The target is a DUF1987 domain-containing protein from a Bacteroidales bacterium: MEHIVSAGNMKTPWVNLDPEKGLIELGGRSIPENTESVYRPLIEWLEEYIAAPKDTTTVRVDFEYFNSSSAKYLIRFLEYFTNIRDNGKEVIINWYYDDDELLEYGEDFQDVLEMKFNFFPAKEFKKF

The starting nanobody, numbered sequentially along its chain, is: QVQLVETGGGLVQAGGSLRLSCVASGGIDDIDKMGWFRQAPGKERDFVAGIRIIFGRIYYQDSVKGRFTISRDNAKNTVYLQMNSLKPEDTAVYYCKAKVQSPELYDKRYEVWGRGTLVTVSS

The two are predicted to dock like this:
């Protein structure tokens, strides 16, 4: 599988999808003009990853902001990790927030997906 | 610019029912949450019920749970509050609120309020 790394920009998220480590990280800002073009490759990558995931998959979600269209794709992306958990592999989801709205979104996603998230105030580094 | 218009308020006896409507117009694709707040005379506005638009997650204040139901009609961009088993303490002006994203202000959302609709529950 390909290790995907993107620095992102003011409108698209940075990403680090490391299949060898089972490490899946994304964050920054997500207000793209074409949301599907940003998230479709990530979802396709994840569909391949979940066919043979590592024993432990660690997910880092570390946004400054995302719009509602991005939120729709983000919940679809995160839903794939329920498949990993349901098949007996460990999933750790670490949600970072720097304001109450981001925290609330993380809590909403946790509840809708029926998964446990760990919540952290934003870290200092936000890019690769 | 998102605008919200509430209807359905009025006078009702205790134990009765009312249905409030909130119609959203303008930049409705930018709406992140919609909900209802109420303000009794001399009190602050209190949360009543809300809905996260993108996946329909619903929230209620404990005092209205089981009596009030929030719902949404996607085709009409309308959020409803069905209020059953009304009590005199439910008397208030009911406000519709939306949290709206702003493309110009990447790190914040704006709140938009309706004008309010008066609900009076007599004993």
């Amino acid at each position: 599988m390909e290790h995907i790394v993107s620095a992102g920009n003011m409108k698209t998220p940075w990403v680090n999808l490391d299949p060898e480590k089972g490490l899946i990280e994304l964050g920054g800002r997500s207000i793209p003009e074409n949301t599907e073009s940003v998230y479709r490759p990530l979802i396709e990558w994840l569909e391949e990853y979940i066919a043979a995931p590592k024993d432990t998959t660690t997910v880092r979600v570390d946004f400054e902001y995302f719009n509602s269209s991005s939120a729709k794709y983000l919940i679809r992306f995160l839903e794939y990790f329920t498949n990993i958990r349901d098949n007996g592999k460990e999933v750790i989801i670490n949600w970072y927030y720097d304001d109450d709205e981001l925290l609330e979104y993380g809590e909403d996603f946790q509840d809708v997906l029926e998964m446990k998230f760990n919540f952290f105030p934003a870290k200092e580094f936000k890019k690769f | 610019q998102v605008q919200l218009v509430e209807t359905g308020g009025g006078l009702v006896q205790a134990g009765g029912s009312l249905r409030l409507s909130c119609v959203a117009s303008g930049g409705i694709d930018d709406i992140d949450k919609m909900g209802w707040f109420r303000q009794a005379p001399g009190k602050e506005r209190d949360f009543v019920a809300g809905i996260r638009i993108i996946f329909g997650r619903i929230y209620y204040q404990d005092s209205v749970k089981g009596r009030f139901t929030i719902s949404r009609d996607n085709a009409k961009n309308t959020v409803y509050l069905q209020m059953n088993s009304l009590k005199p303490e439910d008397t208030a002006v009911y406000y519709c609120k939306a949290k709206v994203q702003s493309p110009e202000l990447y790190d914040k959302r704006y709140e938009v309020w309706g004008r309010g609709t008066l609900v009076t529950v007599s004993s």

Every structure and binding effect described here is computed rather than measured.

The first step changes the binder's Q to T at position 101, and the predicted effect is destabilizing for binding. In CDR3, Q101 hydrogen-bonds to the target's Y65 and S68, including the S68 backbone, and rests against N67. The variant has no reliable pose, perhaps because threonine is too short to reach these partners. The starting design remains the template, the best design so far, on which each step builds.

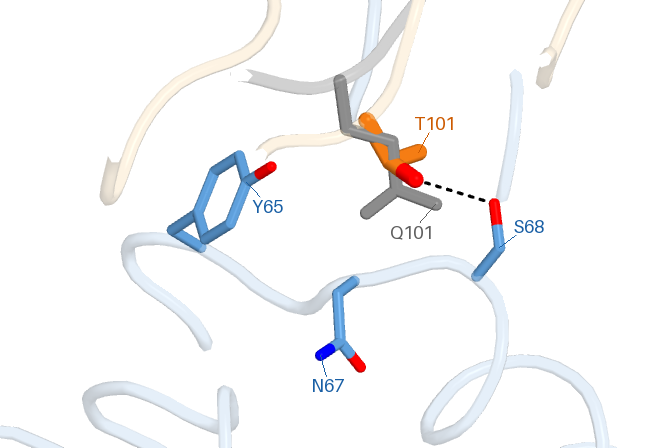
Q to T at position 101 beside target Y65, N67 and S68, with the old side chain gray, the new one orange and target residues blue. Only one of the repeated predictions is pictured each time, with dashes for its possible hydrogen bonds; the text goes by what most predictions agree on, which may be fewer bonds.

Substituting K to T at position 108 is predicted to make the binder less potent than the template. This CDR3 lysine only grazes the target's Y65 and the variant cannot be placed with confidence, so the contacts do not explain the loss. K108 stays.

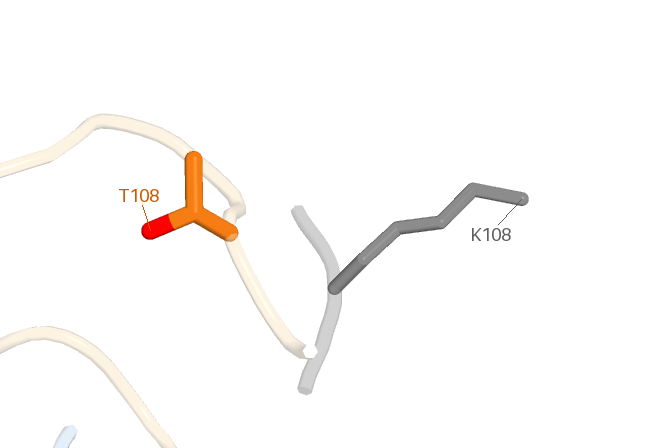
K to T at position 108, with no target residue near enough to draw.

Carrying R to T at position 52, Y to K at position 59 and D to L at position 107, the binder is expected to attach less firmly. In the template's CDR2, R52 forms salt bridges with the target's E101, E104 and D108 and leans on Y105, while Y59 hydrogen-bonds to the same D108. The binder's D107, in CDR3, just brushes target Y65. No dependable pose emerges. Losing the salt bridges is a plausible cause, but the substitutions cannot be judged separately, and all are dropped.

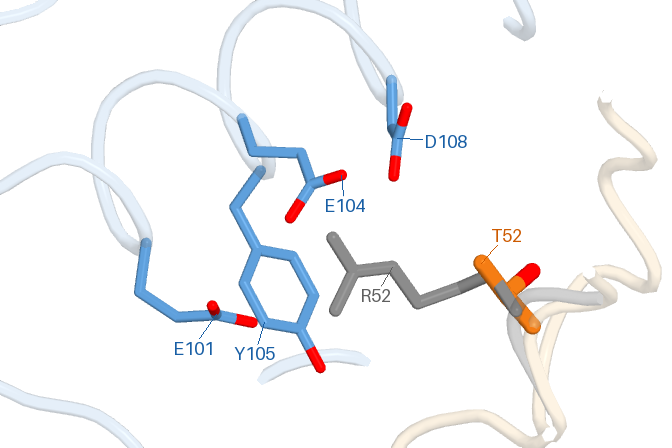
R to T at position 52, overlaid on the template's pose, with target E101, E104, Y105 and D108.

For F to N at position 55, the computed verdict is weaker binding. This CDR2 phenylalanine lies against the target's I75, Y105, D108, F109 and V112, a largely hydrophobic helical surface. Polar asparagine probably suits that surface poorly, and the variant's placement is uncertain. The template is unchanged.

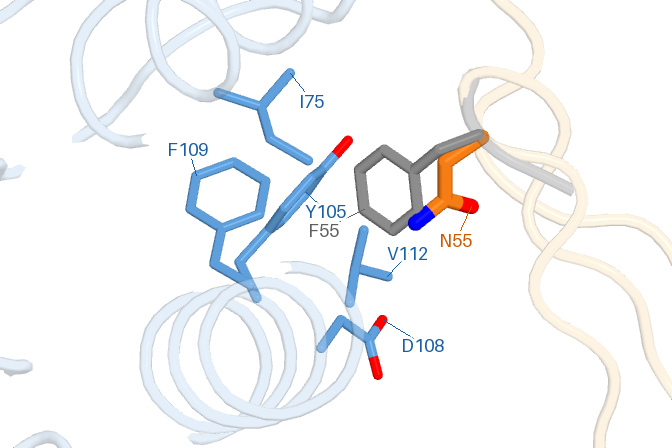
F to N at position 55, overlaid on the template's pose, with target I75, Y105, D108, F109 and V112.

Changing R to Y at position 109 lowers the binder's predicted potency. From CDR3, R109 contacts the target's Y65 and E101 and hydrogen-bonds to the backbone of F66. A rigid ring may be unable to reproduce what the long, flexible arginine does, though there is no trustworthy pose to confirm it. R109 is retained.

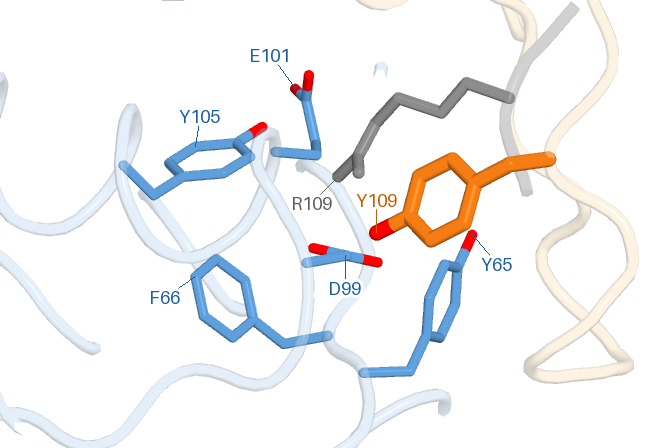
R to Y at position 109, with target Y65, F66, D99, E101 and Y105.

With F to A at position 55, the binder is expected to hold the target more loosely. The variant has no well-defined pose, and a methyl group presumably leaves the patch around the target's I75 and F109 uncovered. Being nonpolar does not seem to be enough here, and the substitution is discarded.

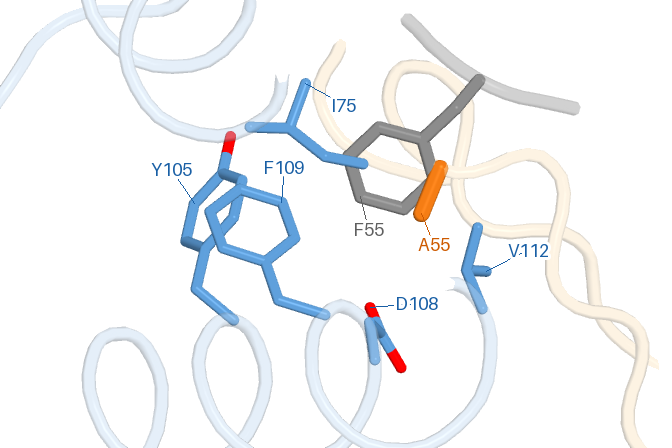
F to A at position 55, with target I75, Y105, D108, F109 and V112.

The next change is R to E at position 52, modelled as destabilizing for binding. It puts a negative charge where arginine pairs with the target's E101, E104 and D108. Repulsion is a likely reason that no convincing complex appears, and the template stands.

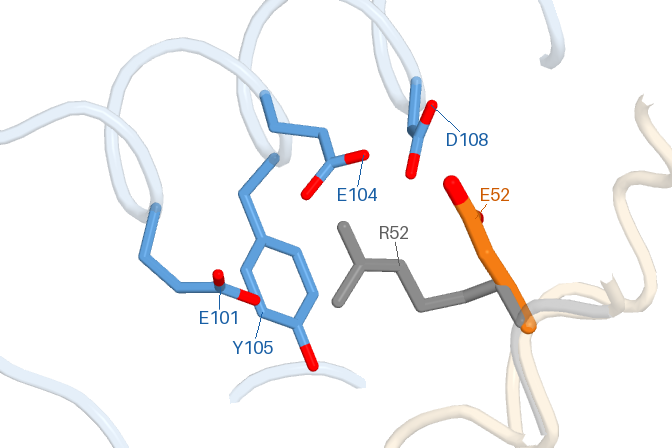
R to E at position 52, overlaid on the template's pose, with target E101, E104, Y105 and D108.

Together, Q to L at position 101, S to Y at position 102 and R to V at position 109 are predicted to render the binder less potent. Leucine and valine side chains cannot make the hydrogen bonds that Q101 and R109 offer the target's Y65, F66 and S68, while S102 hardly meets Y65. Those bonds may be what is missed, but the pose is unresolved and no single substitution can be blamed. None is kept.

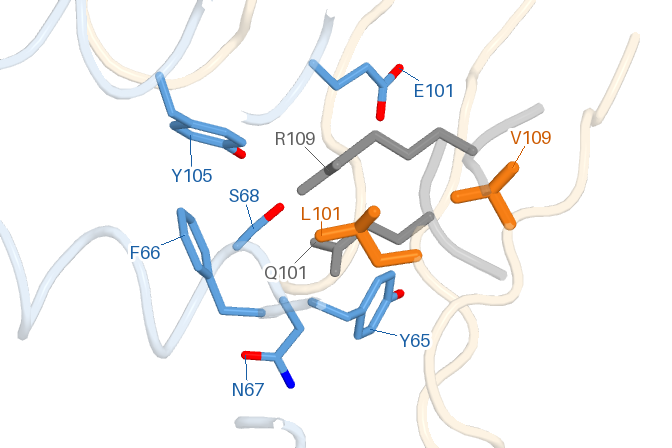
Q to L at position 101 and R to V at position 109, with target Y65 to S68, E101 and Y105.

Bearing R to I at position 52, the binder is expected to attach less firmly. Isoleucine removes the salt bridges without adding repulsion, yet it too gives no reliable pose. This suggests that the target's acidic cluster needs arginine's charge or reach, and R52 remains.

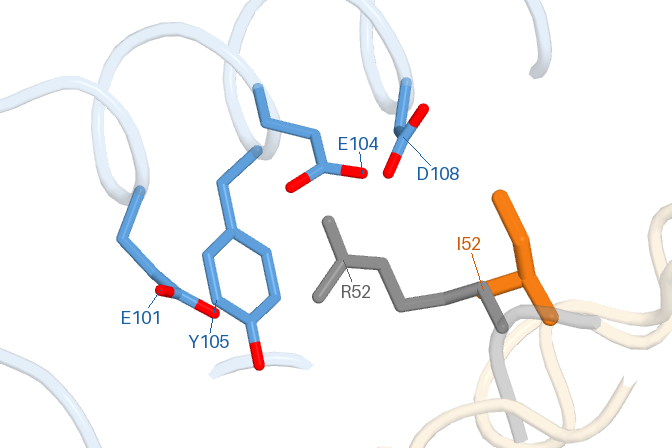
R to I at position 52, with target E101, E104, Y105 and D108.

For D to Y at position 32, the prediction is a less stable complex. In CDR1, D32 hydrogen-bonds to the target's S68 and Y105, although it sits near the like charge of E101. Tyrosine removes that conflict, but its bulk may not fit, and the variant cannot be confidently positioned. D32 stays.

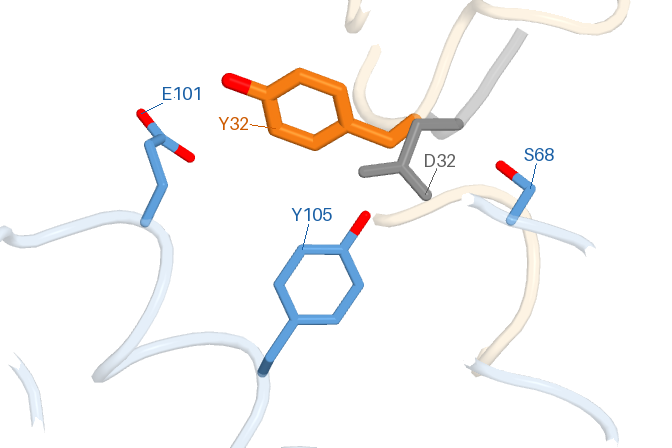
D to Y at position 32, with target S68, E101 and Y105.

Substituting Y to A at position 106 leaves predicted potency about equal to the template's. The CDR3 tyrosine rests on the target's I31, whereas alanine only skims I31 and Y65. Elsewhere, the binder's I54 gains contact with target S68. The ring appears dispensable, but removing it brings no clear gain, so the template keeps Y106.

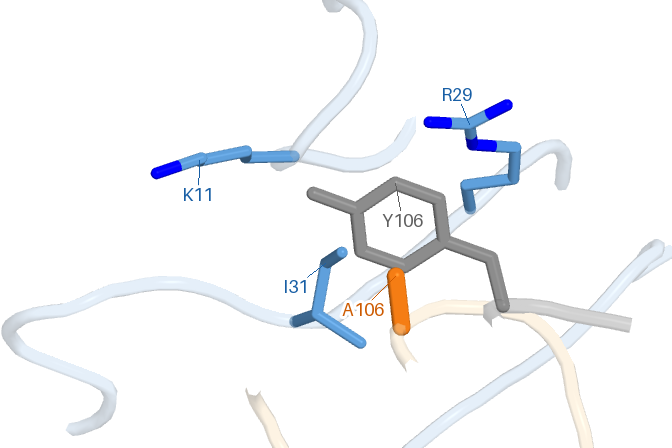
Y to A at position 106, with target K11, R29 and I31.

Carrying F to L at position 55, the binder is expected to attach more firmly. Leucine keeps the contacts with the target's I75, Y105, D108 and F109 but gives up V112, and the binder's I54 loses touch with Y105. These losses do not explain the gain. Leucine may fit the patch more comfortably than a flat ring while supplying the hydrophobic bulk that alanine and asparagine lack. This variant becomes the template.

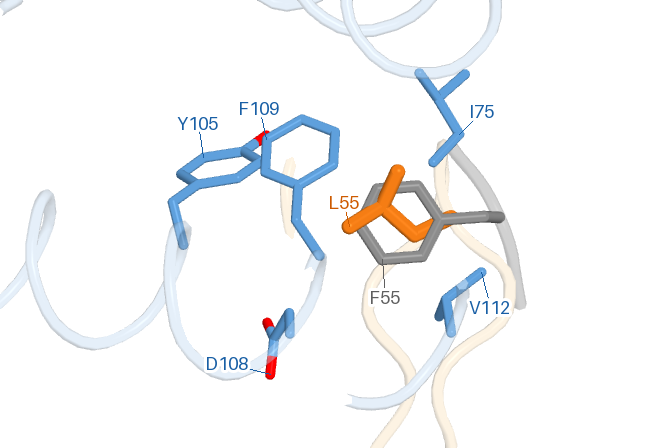
F to L at position 55, with target I75, Y105, D108, F109 and V112.

The next change is Q to D at position 101, and the computed effect is strongly stabilizing for binding. Aspartate does what glutamine does in the current template, lying against the target's N67 and S68 and hydrogen-bonding to the side chain and backbone of S68. The binder's R52 meanwhile loses its salt bridge to target E101, so the contacts do not account for so large a gain. A carboxylate may simply accept those hydrogen bonds better than glutamine or threonine can. D101 joins the template.

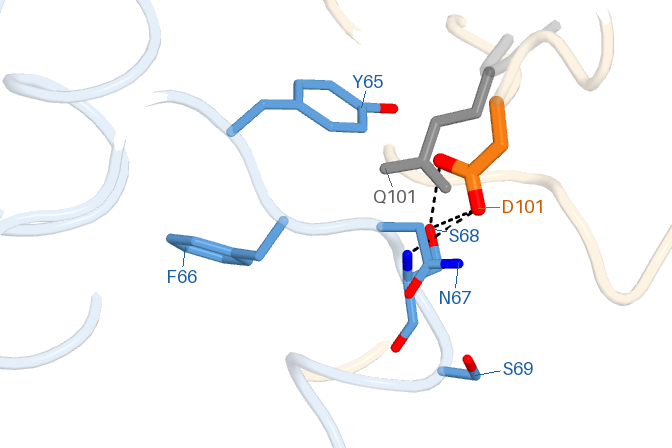
Q to D at position 101, with target Y65, F66, N67, S68 and S69.

Combining D to T at position 30, I to L at position 54 and R to N at position 57 is predicted to make the binder more potent. Position 30, in CDR1, still only grazes the target's S68, and position 54, in CDR2, still sits on A71 and K72. Nearby, N57 gives up arginine's salt bridges to target D108 and D111 and its contact with V112, but stays against D108 and hydrogen-bonds to its backbone. The binder's Y59 also settles against D108. A closer fit there may help, though no substitution is isolated. All three enter the template.

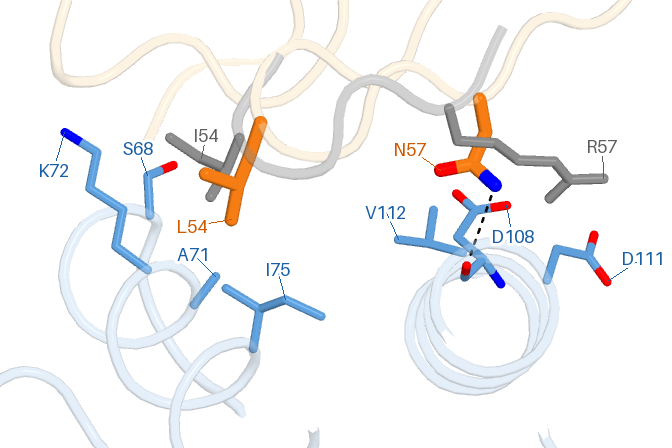
R to N at position 57 and I to L at position 54, with target residues including A71, K72, D108, D111 and V112.

With D to F at position 32, D to N at position 101 and R to M at position 109, the binder is expected to attach far less firmly. Phenylalanine cannot replace D32's hydrogen bond to the target's Y105, asparagine removes the charge beside S68, and methionine lacks arginine's donors for the F66 backbone. Any of these could contribute, and there is no credible pose to inspect. The template is unchanged.

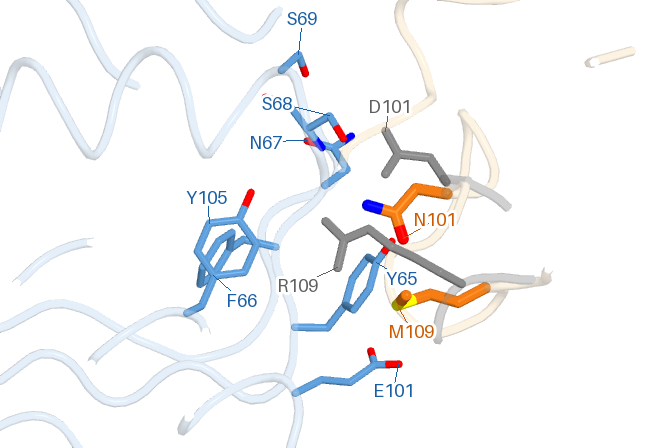
D to N at position 101 and R to M at position 109, overlaid on the template's pose, with target Y65 to S69, E101 and Y105.

The best design overall carries T30, L54, L55, N57 and D101, has a confidently modelled interface and is predicted to bind far better than the start: QVQLVETGGGLVQAGGSLRLSCVASGGIDTIDKMGWFRQAPGKERDFVAGIRILLGNIYYQDSVKGRFTISRDNAKNTVYLQMNSLKPEDTAVYYCKAKVDSPELYDKRYEVWGRGTLVTVSS

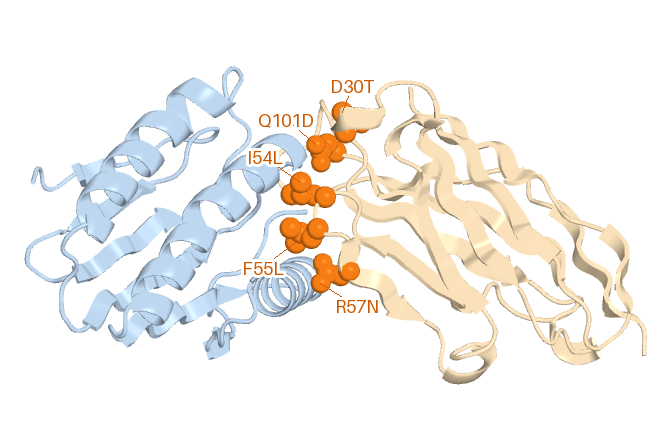
The final complex, with the target pale blue, the binder pale orange and side chains that differ from the start as orange spheres.

For this target, the predictions favor a medium-sized hydrophobic side chain at binder position 55, facing the target's I75, Y105 and F109. Leucine does better than phenylalanine, while alanine and asparagine do worse. At binder position 101 they strongly favor aspartate, hydrogen-bonded to target S68, over glutamine or threonine. They also favor positive charge opposite the acidic helix: the binder's R52 pairs with E104 and D108, supported by the untested K33 at E104 and K99 at E101.

Around this core, the predictions favor keeping the binder's hydrogen bonds from D32 to target Y105 and from R109 to the F66 backbone, and keeping K108, for reasons that are unclear. T30, L54 and N57 are supported only as a set, with N57 and Y59 both engaging target D108, and position 106 tolerates alanine. The changes to avoid are an acidic or neutral residue at 52, a small or polar one at 55, and an aromatic ring at 32 or 109.